Target, a DUF6188 family protein from Thermocrispum: MDLGVAGQFIAEATGEFALVVRTDGGVEVRVESDFTVSGNRGTVTYSPDTITDSTVFNWLVGKRIIAAVVDDAGALTMTLADGTKISVPPDEEFEAWTLAGPGARKIVSMPGGELTVFSGDK

Starting nanobody, numbered sequentially along the chain: DVQLQASGGGSVQAGGSLRLSCVASQNVTDKDLLGWYRQVPGSQRERVALILLGVTRYAGSVEGRFTISRDNAKNSIYLQMNNLKPEDSAVYYCRAFFTEEYWGQGTQVTVSS

The two are predicted to dock like this:
């Protein structure tokens, strides 16, 4: 599934027991499960519930998203124009990530990686 | 502006029960992702339970003892906590993902041995 954020810029990126990315297109992606950030800065795996510095991801601000796709297993990969990749595998116990977008668009990565998609309602 | 009002905390002996409530200032539906988190001062906030479209999940440490539920007519989310243990002592926060994410102010649960 394509999340439809290609061409948007990251307007805000914060970390407090979750990675929260907000785009200039009005999209918020909240990552609540383990994720990996890779690129020119090397590869680092994060556990969101251990992140206590809300500014650790501020360097993402201003970067252009070139792709954000979810594979058949429910893994999210977000690729930025500078080569940075944010990879979120599915979580077996809880939702791994959520998306909130314009028009009450909502996507939830359910436990086990299945997506629940909402649009145009509450 | 959406508000979540948490209540029902208190002090209880180990083995006891408490029921937490969280009332939203807007309608709650089956399509809303709702949950409970807890935090001990100085520790990370821990996910406790979620509910969406009738699917419920629990942290392994509380499974079988805690039950999340929703009453849409009352715009309310509940956490029934049975067989409480001292390690369950924490501030409990309700969470609701409507169009955006909202958090309750927290309610203290203290379990004494």
């Amino acid at each position: 599934m394509d999340l439809g954020v290609a061409g948007q810029f990251i307007a805000e990126a914060t970390g407090e027991f979750a990675l929260v990315v907000r785009t200039d297109g009005g999209v918020e992606v909240r990552v609540e499960s383990d994720f990996t950030v890779s690129g020119n800065r090397g590869t680092v795996t994060y556990s969101p519930d251990t992140i206590t510095d809300s500014t650790v991801f501020n360097w993402l601000v201003g970067k252009r998203i070139i792709a954000a796709v979810v594979d058949d297993a429910g893994a999210l990969t977000m690729t930025l124009a500078d080569g940075t990749k944010i990879s979120v595998p599915p979580d077996e116990e809880f939702e791994a990530w959520t998306l909130a977008g314009p028009g009450a668009r909502k996507i939830v990565s359910m436990p086990g990686g299945e997506l629940t998609v909402f649009s145009g309602d509450k | 502006d959406v508000q979540l009002q948490a209540s029902g905390g208190g002090s209880v002996q180990a083995g006891g029960s408490l029921r937490l409530s969280c009332v939203a200032s807007q309608n709650v539906t089956d399509k809303d992702l709702l949950g409970w988190y807890r935090q001990v001062p100085g520790s990370q906030r821990e996910r406790v339970a979620l509910i969406l479209l009738g699917v419920t999940r629990y942290a392994g440490s509380v499974e079988g003892r805690f039950t999340i539920s929703r009453d849409n007519a009352k715009n309310s989310i509940y956490l029934q906590m049975n067989n409480l243990k001292p390690e369950d002592s924490a501030v409990y926060y309700c969470r609701a993902f409507f169009t955006e994410e909202y958090w309750g102010q927290g309610t203290q649960v203290t379990v004494s041995s």

Nothing here is measured in a lab: every structure and every outcome is a computed prediction.

## Mutant 1: F98I

Q: Going by predicted binding, would we regret ordering F98I?

A: No, predicted binding improves. This CDR3 position hydrogen-bonds to target K106 through its backbone, whichever side chain it carries. Elsewhere, binder R47 gains a hydrogen bond to target S33, so the benefit may be indirect. This mutant becomes the baseline, the design to beat.

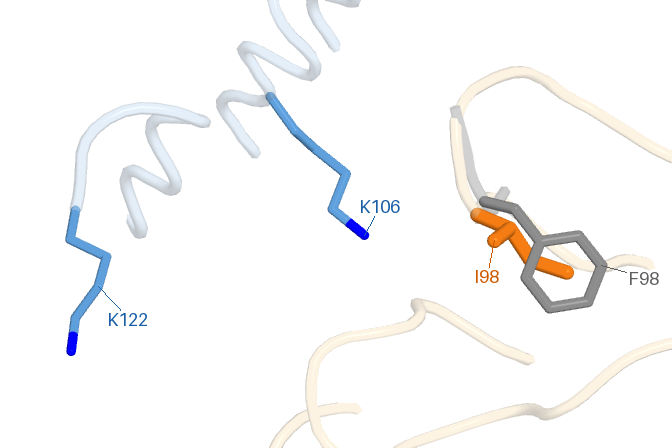
F98I near target K106 and K122, with the old side chain gray, the new one orange and target residues blue. Throughout, dashed lines are the polar contacts of just the one model drawn; only those that persist from model to model count as bonds in the text.

## Mutant 2: L52P

Q: Up, down or flat: what does L52P do to predicted binding?

A: Down, sharply. In CDR2, L52 rests on the target's hydrophobic V108 and M110; with proline, no reliable complex emerges. Proline shortens the side chain and constrains the backbone, and either could spoil the fit.

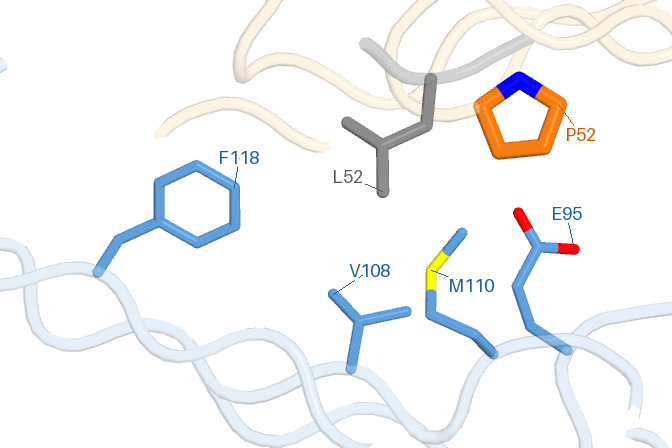
L52P with target E95, V108, M110 and F118.

## Mutant 3: L33Y

Q: Would L33Y be expected to outcompete the baseline?

A: No, it would plausibly lose by a wide margin. Leucine at this CDR1 position lies against target E95, while the tyrosine mutant cannot be placed with confidence. A rigid aromatic ring may be too bulky here.

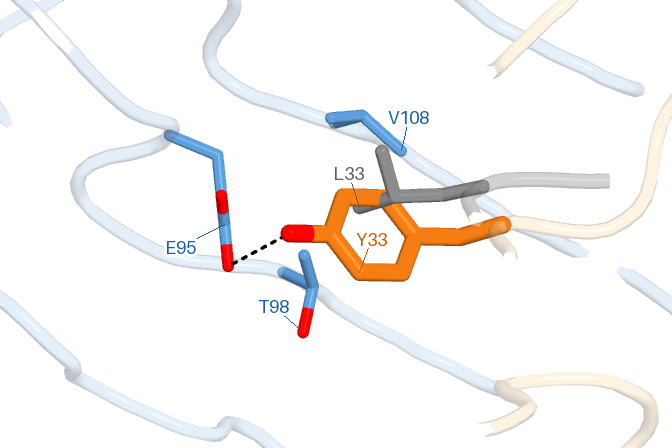
L33Y with target E95, T98 and V108.

## Mutant 4: Y58Q

Q: Is Y58Q a good idea or a bad one for binding?

A: Neither, really; predicted binding holds steady. Both side chains at this CDR2 position only graze target E93 and F94, which probably explains the indifference. Binder R47 gains a salt bridge to target E32 without evident benefit, and we keep Y58.

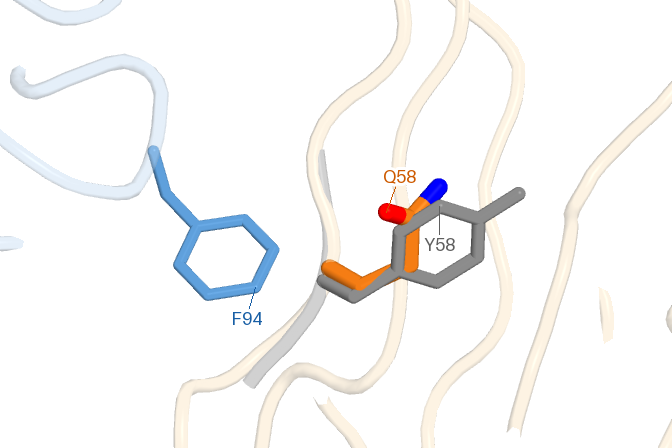
Y58Q beside target F94.

## Mutant 5: E101W

Q: Is E101W an order we would regret?

A: No, modelled binding improves. The CDR3 glutamate touches target R30 but also sits near the like charge of target E32. Tryptophan removes that likely repulsion, keeps the R30 contact, and both packs against and hydrogen-bonds to target T98. A broad ring is a natural partner for arginine.

Elsewhere, binder W103 now meets R30 and binder R47 forms a salt bridge with target E95, although binder Y37 loses its hydrogen bond to E32. E101W joins the baseline.

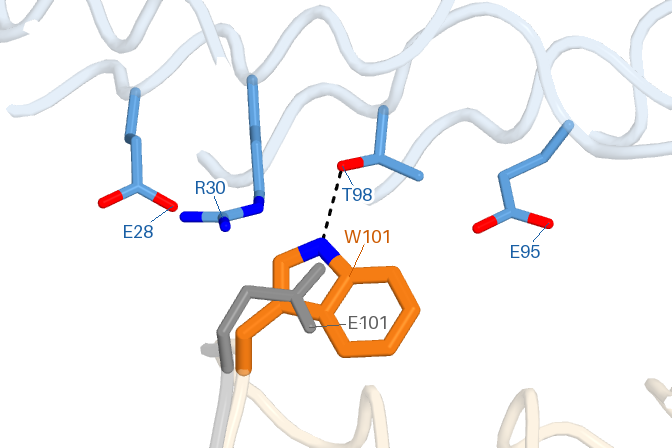
E101W with target E28, R30, E95 and T98.

## Mutant 6: K31D+F97L

Q: Does K31D+F97L send predicted binding up, down or nowhere?

A: Up. In CDR1, D31 keeps the lysine's backbone hydrogen bond to target K106 and its contact with target F118; a negative charge may sit more comfortably near K106. In CDR3, L97 retains packing on target T98 and K106, and its backbone bond to K106, but gives up target A100 and V108. We cannot tell which mutation deserves the credit, and both enter the baseline.

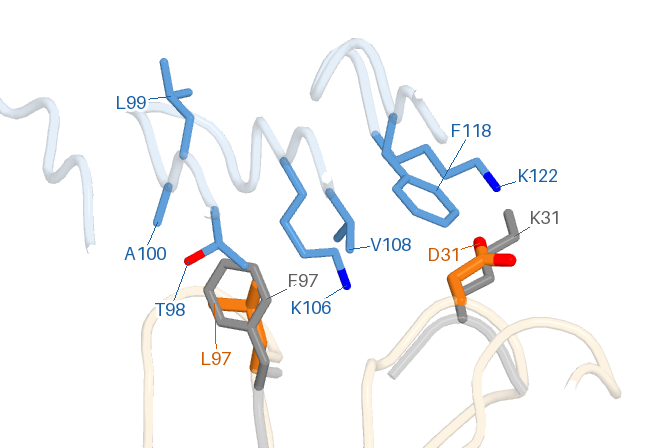
K31D+F97L with target T98, A100, K106, V108 and F118.

## Mutant 7: W101Y

Q: Should W101Y beat the baseline to the target?

A: No, it is predicted to fall far behind. Like tryptophan, tyrosine touches target R30 and T98 and hydrogen-bonds to T98, though binder W103 loses contact with R30. The contacts hardly explain so large a drop; perhaps the larger double ring fills the space better.

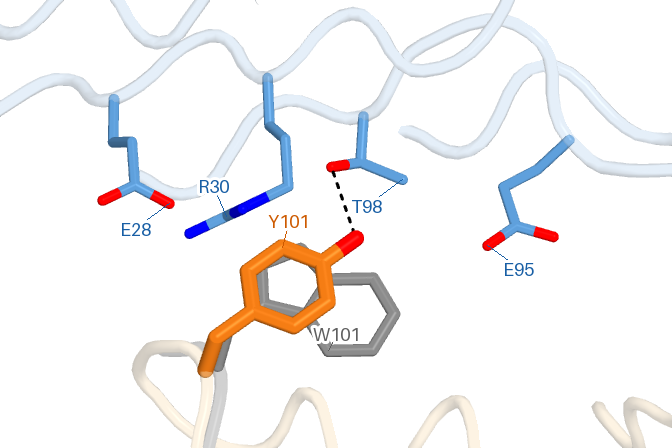
W101Y with target E28, R30, E95 and T98.

## Mutant 8: E100R+W101V

Q: Good idea or bad: E100R+W101V?

A: Bad; predicted binding drops steeply. In CDR3, E100 only brushes target A100, whereas arginine brings positive charge near target R22. Valine keeps the contact with target R30 but loses target T98. Binder R47 also loses its bonds to target E95's side chain and target E32's backbone. Repulsion and lost bulk could both contribute.

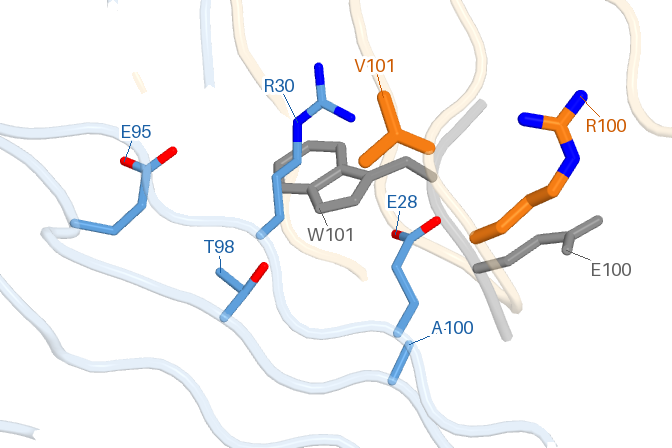
E100R+W101V with target R30, E95, T98 and A100.

## Mutant 9: W101F

Q: Would we be sorry to have ordered W101F?

A: Probably; computed binding gets much worse. Phenylalanine touches target R30 and T98 but cannot hydrogen-bond to T98. Other links go too: binder R47's salt bridge to target E95, L97's backbone bond to target K106, and W103's contact with R30. Since tyrosine keeps the T98 bond and still fares badly, tryptophan's size and shape seem to matter.

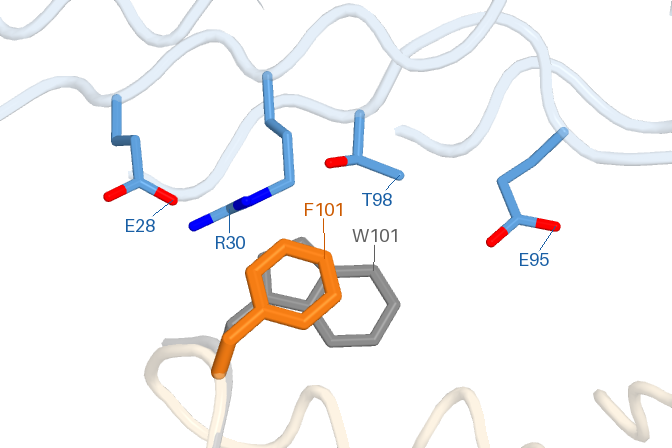
W101F with target E28, R30, E95 and T98.

## Mutant 10: D31F

Q: Which way does D31F move predicted binding?

A: Far down. D31 touches target F118 and bonds to target K106 through its backbone. Phenylalanine might seem a good partner for F118, yet no dependable binding geometry results. Lysine and aspartate are both accommodated, so this position may prefer a polar side chain to a large ring.

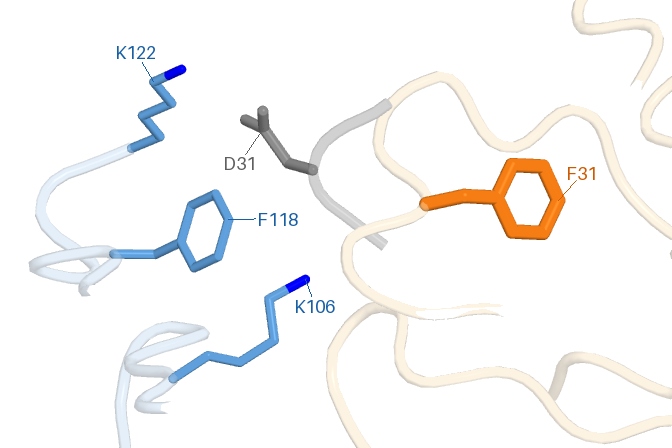
D31F laid onto the baseline's pose, with target K106, F118 and K122.

## Mutant 11: L33M+L50S

Q: Would L33M+L50S outcompete the baseline?

A: Plausibly not; the predictions look evenly matched. Flexible methionine preserves leucine's contacts with target E95 and V108. In CDR2, serine trades packing on target F94 for a hydrogen bond to E95. Binder R47's salt bridge to E95 and L97's backbone bond to target K106 disappear. Gains and losses may cancel, and the baseline stays.

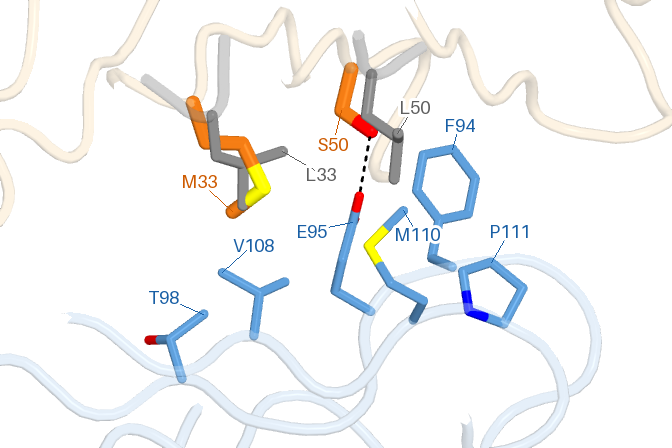
L33M+L50S with target F94, E95 and V108.

## Mutant 12: L52Q+R57V

Q: Is L52Q+R57V good or bad for binding?

A: Bad; predicted affinity falls heavily. In the baseline's CDR2, L52 nestles among target V108, M110, T116 and F118, and R57 leans on target P111. The mutant has no trustworthy modelled complex. Polar glutamine on a largely hydrophobic patch is a reasonable suspect, but R57V may share the blame.

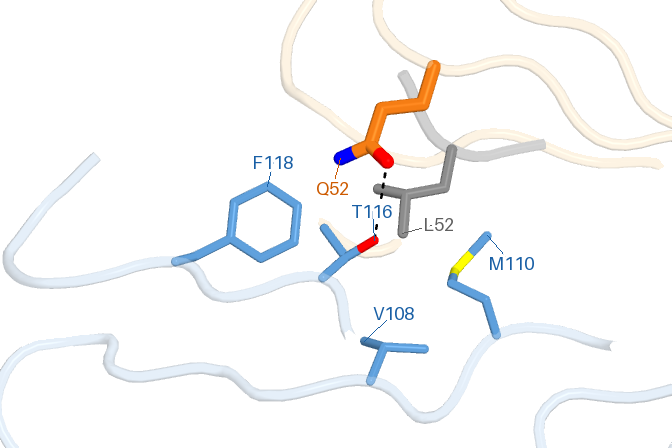
L52Q with target V108, M110, T116 and F118.

## Mutant 13: R57K+W101Y

Q: Would ordering R57K+W101Y be cause for regret?

A: Probably; predicted binding is much weaker. Lysine keeps arginine's contact with target P111, and tyrosine keeps those with target R30 and T98. However, binder W103 again leaves R30, and binder R47 loses its salt bridge to target E95. W101Y alone causes a large drop, so we learn little about R57K.

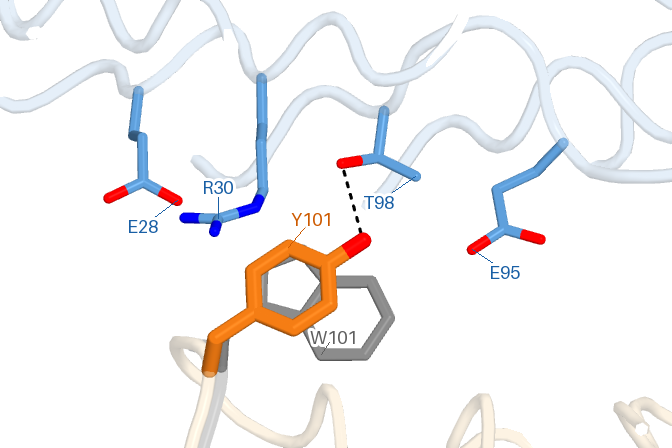
W101Y with target E28, R30, E95 and T98.

## Mutant 14: L50H+R95H

Q: Up, down or flat for L50H+R95H?

A: The prediction is well down. H50 keeps leucine's contact with target F94 and adds packing and a hydrogen bond to target E95. But the CDR3 arginine's salt bridges to target E32 and E95 vanish, and H95 finds no stable partner. Binder L33, R47 and L52 also shed contacts. Losing positive charge beside those glutamates is a likely cause, though neither mutation is tested alone.

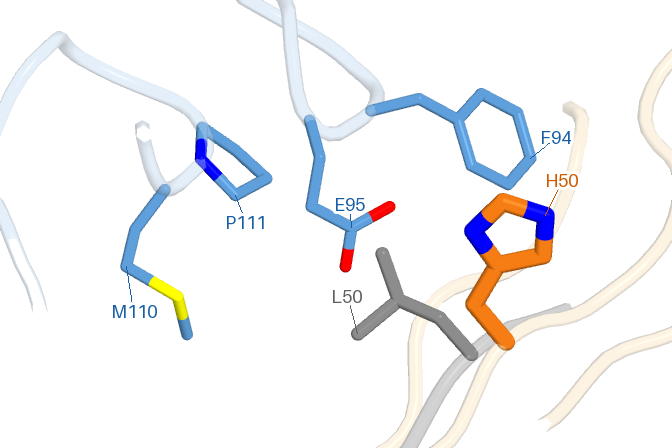
L50H with target F94, E95, M110 and P111.

## Mutant 15: L97V

Q: Could L97V win the target from the baseline?

A: No, it is expected to lose badly. L97 lies against target T98 and K106 and makes a backbone bond to K106; valine leaves the complex uncertain. Shorter than leucine or phenylalanine and branched close to the backbone, it may not reach the same surface.

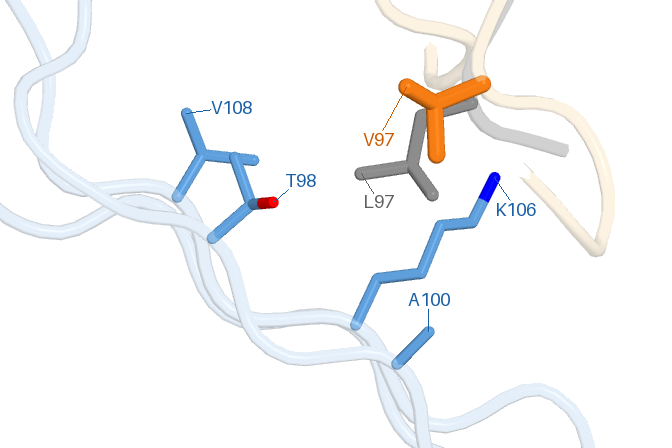
L97V with target T98, A100, K106 and V108.

## Mutant 16: L52I

Q: And L52I, good idea or bad?

A: Bad; predicted binding drops. Isoleucine still touches target V108, M110 and F118 but misses T116. A new hydrogen bond from binder R45 to the backbone of target F17 does not make up the difference. This patch seems to care about shape as well as hydrophobicity.

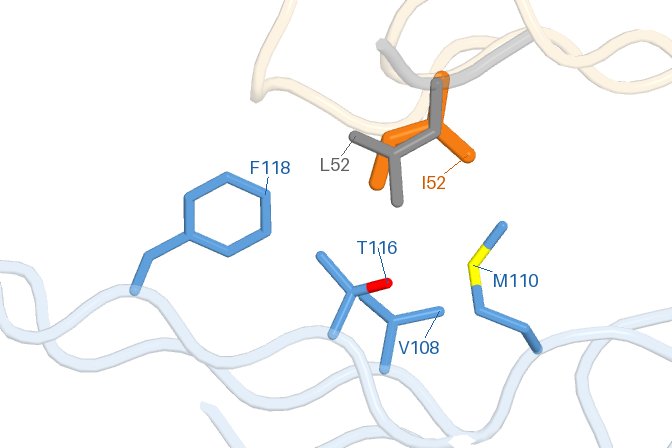
L52I with target V108, M110, T116 and F118.

## Mutant 17: L97H

Q: Would we regret an order for L97H?

A: Probably; modelled binding worsens greatly. Histidine keeps the backbone bond and packing with target K106 but loses target T98. Binder L33 also leaves target V108, and binder R47's salt bridge to target E95 breaks. Together with valine, this suggests that position 97 needs both reach and nonpolar character.

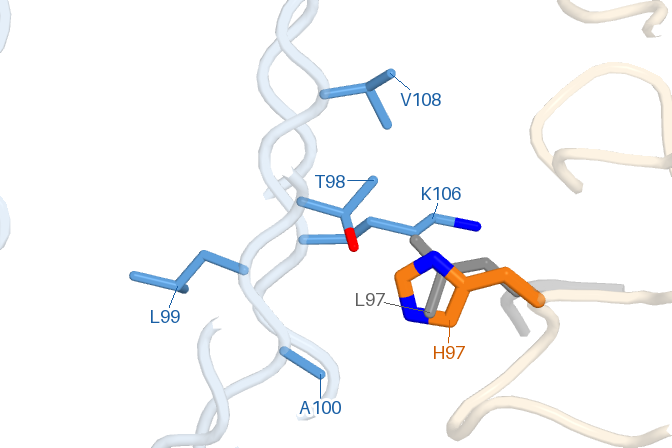
L97H with target T98, A100, K106 and V108.

## Mutant 18: Y58F

Q: Does predicted binding rise, fall or stay flat with Y58F?

A: It stays flat. Tyrosine skims target E93 and F94, and phenylalanine skims only F94. As with glutamine, this peripheral side chain appears to matter little, and we keep Y58.

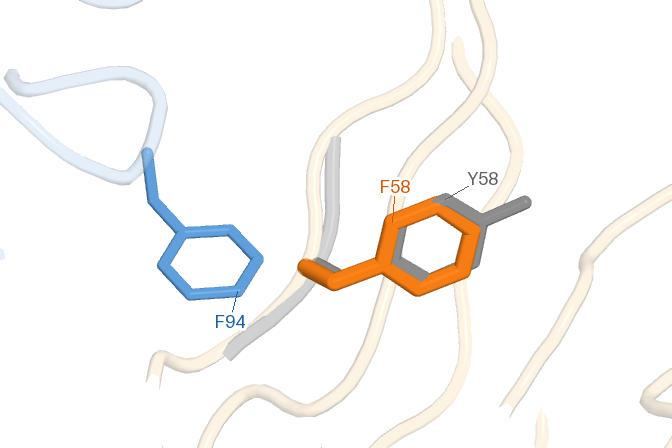
Y58F beside target F94.

## What this target wants

The best design is mutant 6, carrying K31D+F97L+F98I+E101W. Its interface is confidently modelled, and it is predicted to bind far better than the starting nanobody.

Its sequence: DVQLQASGGGSVQAGGSLRLSCVASQNVTDDDLLGWYRQVPGSQRERVALILLGVTRYAGSVEGRFTISRDNAKNSIYLQMNNLKPEDSAVYYCRALITEWYWGQGTQVTVSS

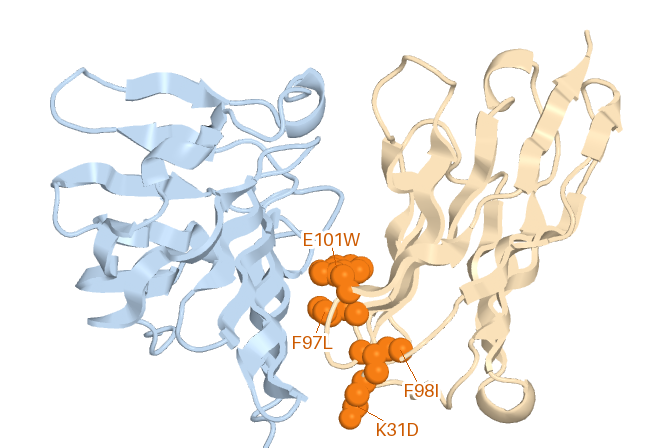
The final complex, with the target pale blue, the binder pale orange and side chains that differ from the start as orange spheres.

The predictions favor tryptophan at binder position 101, against target R30 and T98, and leucine at 52, on the patch formed by target V108, M110, T116 and F118. Position 97 suits a nonpolar side chain long enough to reach T98, and 33 suits leucine or perhaps methionine.

Target K106 is held by the backbones of binder positions 31, 97 and 98 and by a salt bridge from binder D32; the favored design has aspartate at 31 and isoleucine at 98. Binder R47 and R95 supply positive charge to the target's acidic D91, E32 and E95. Position 58 tolerates both replacements tried.

The predictions argue against smaller rings or glutamate at 101, proline or isoleucine at 52, valine or histidine at 97, and bulky aromatics at 31 or 33. Removing R95 or putting arginine at 100 also looks risky, though each is seen only alongside another mutation.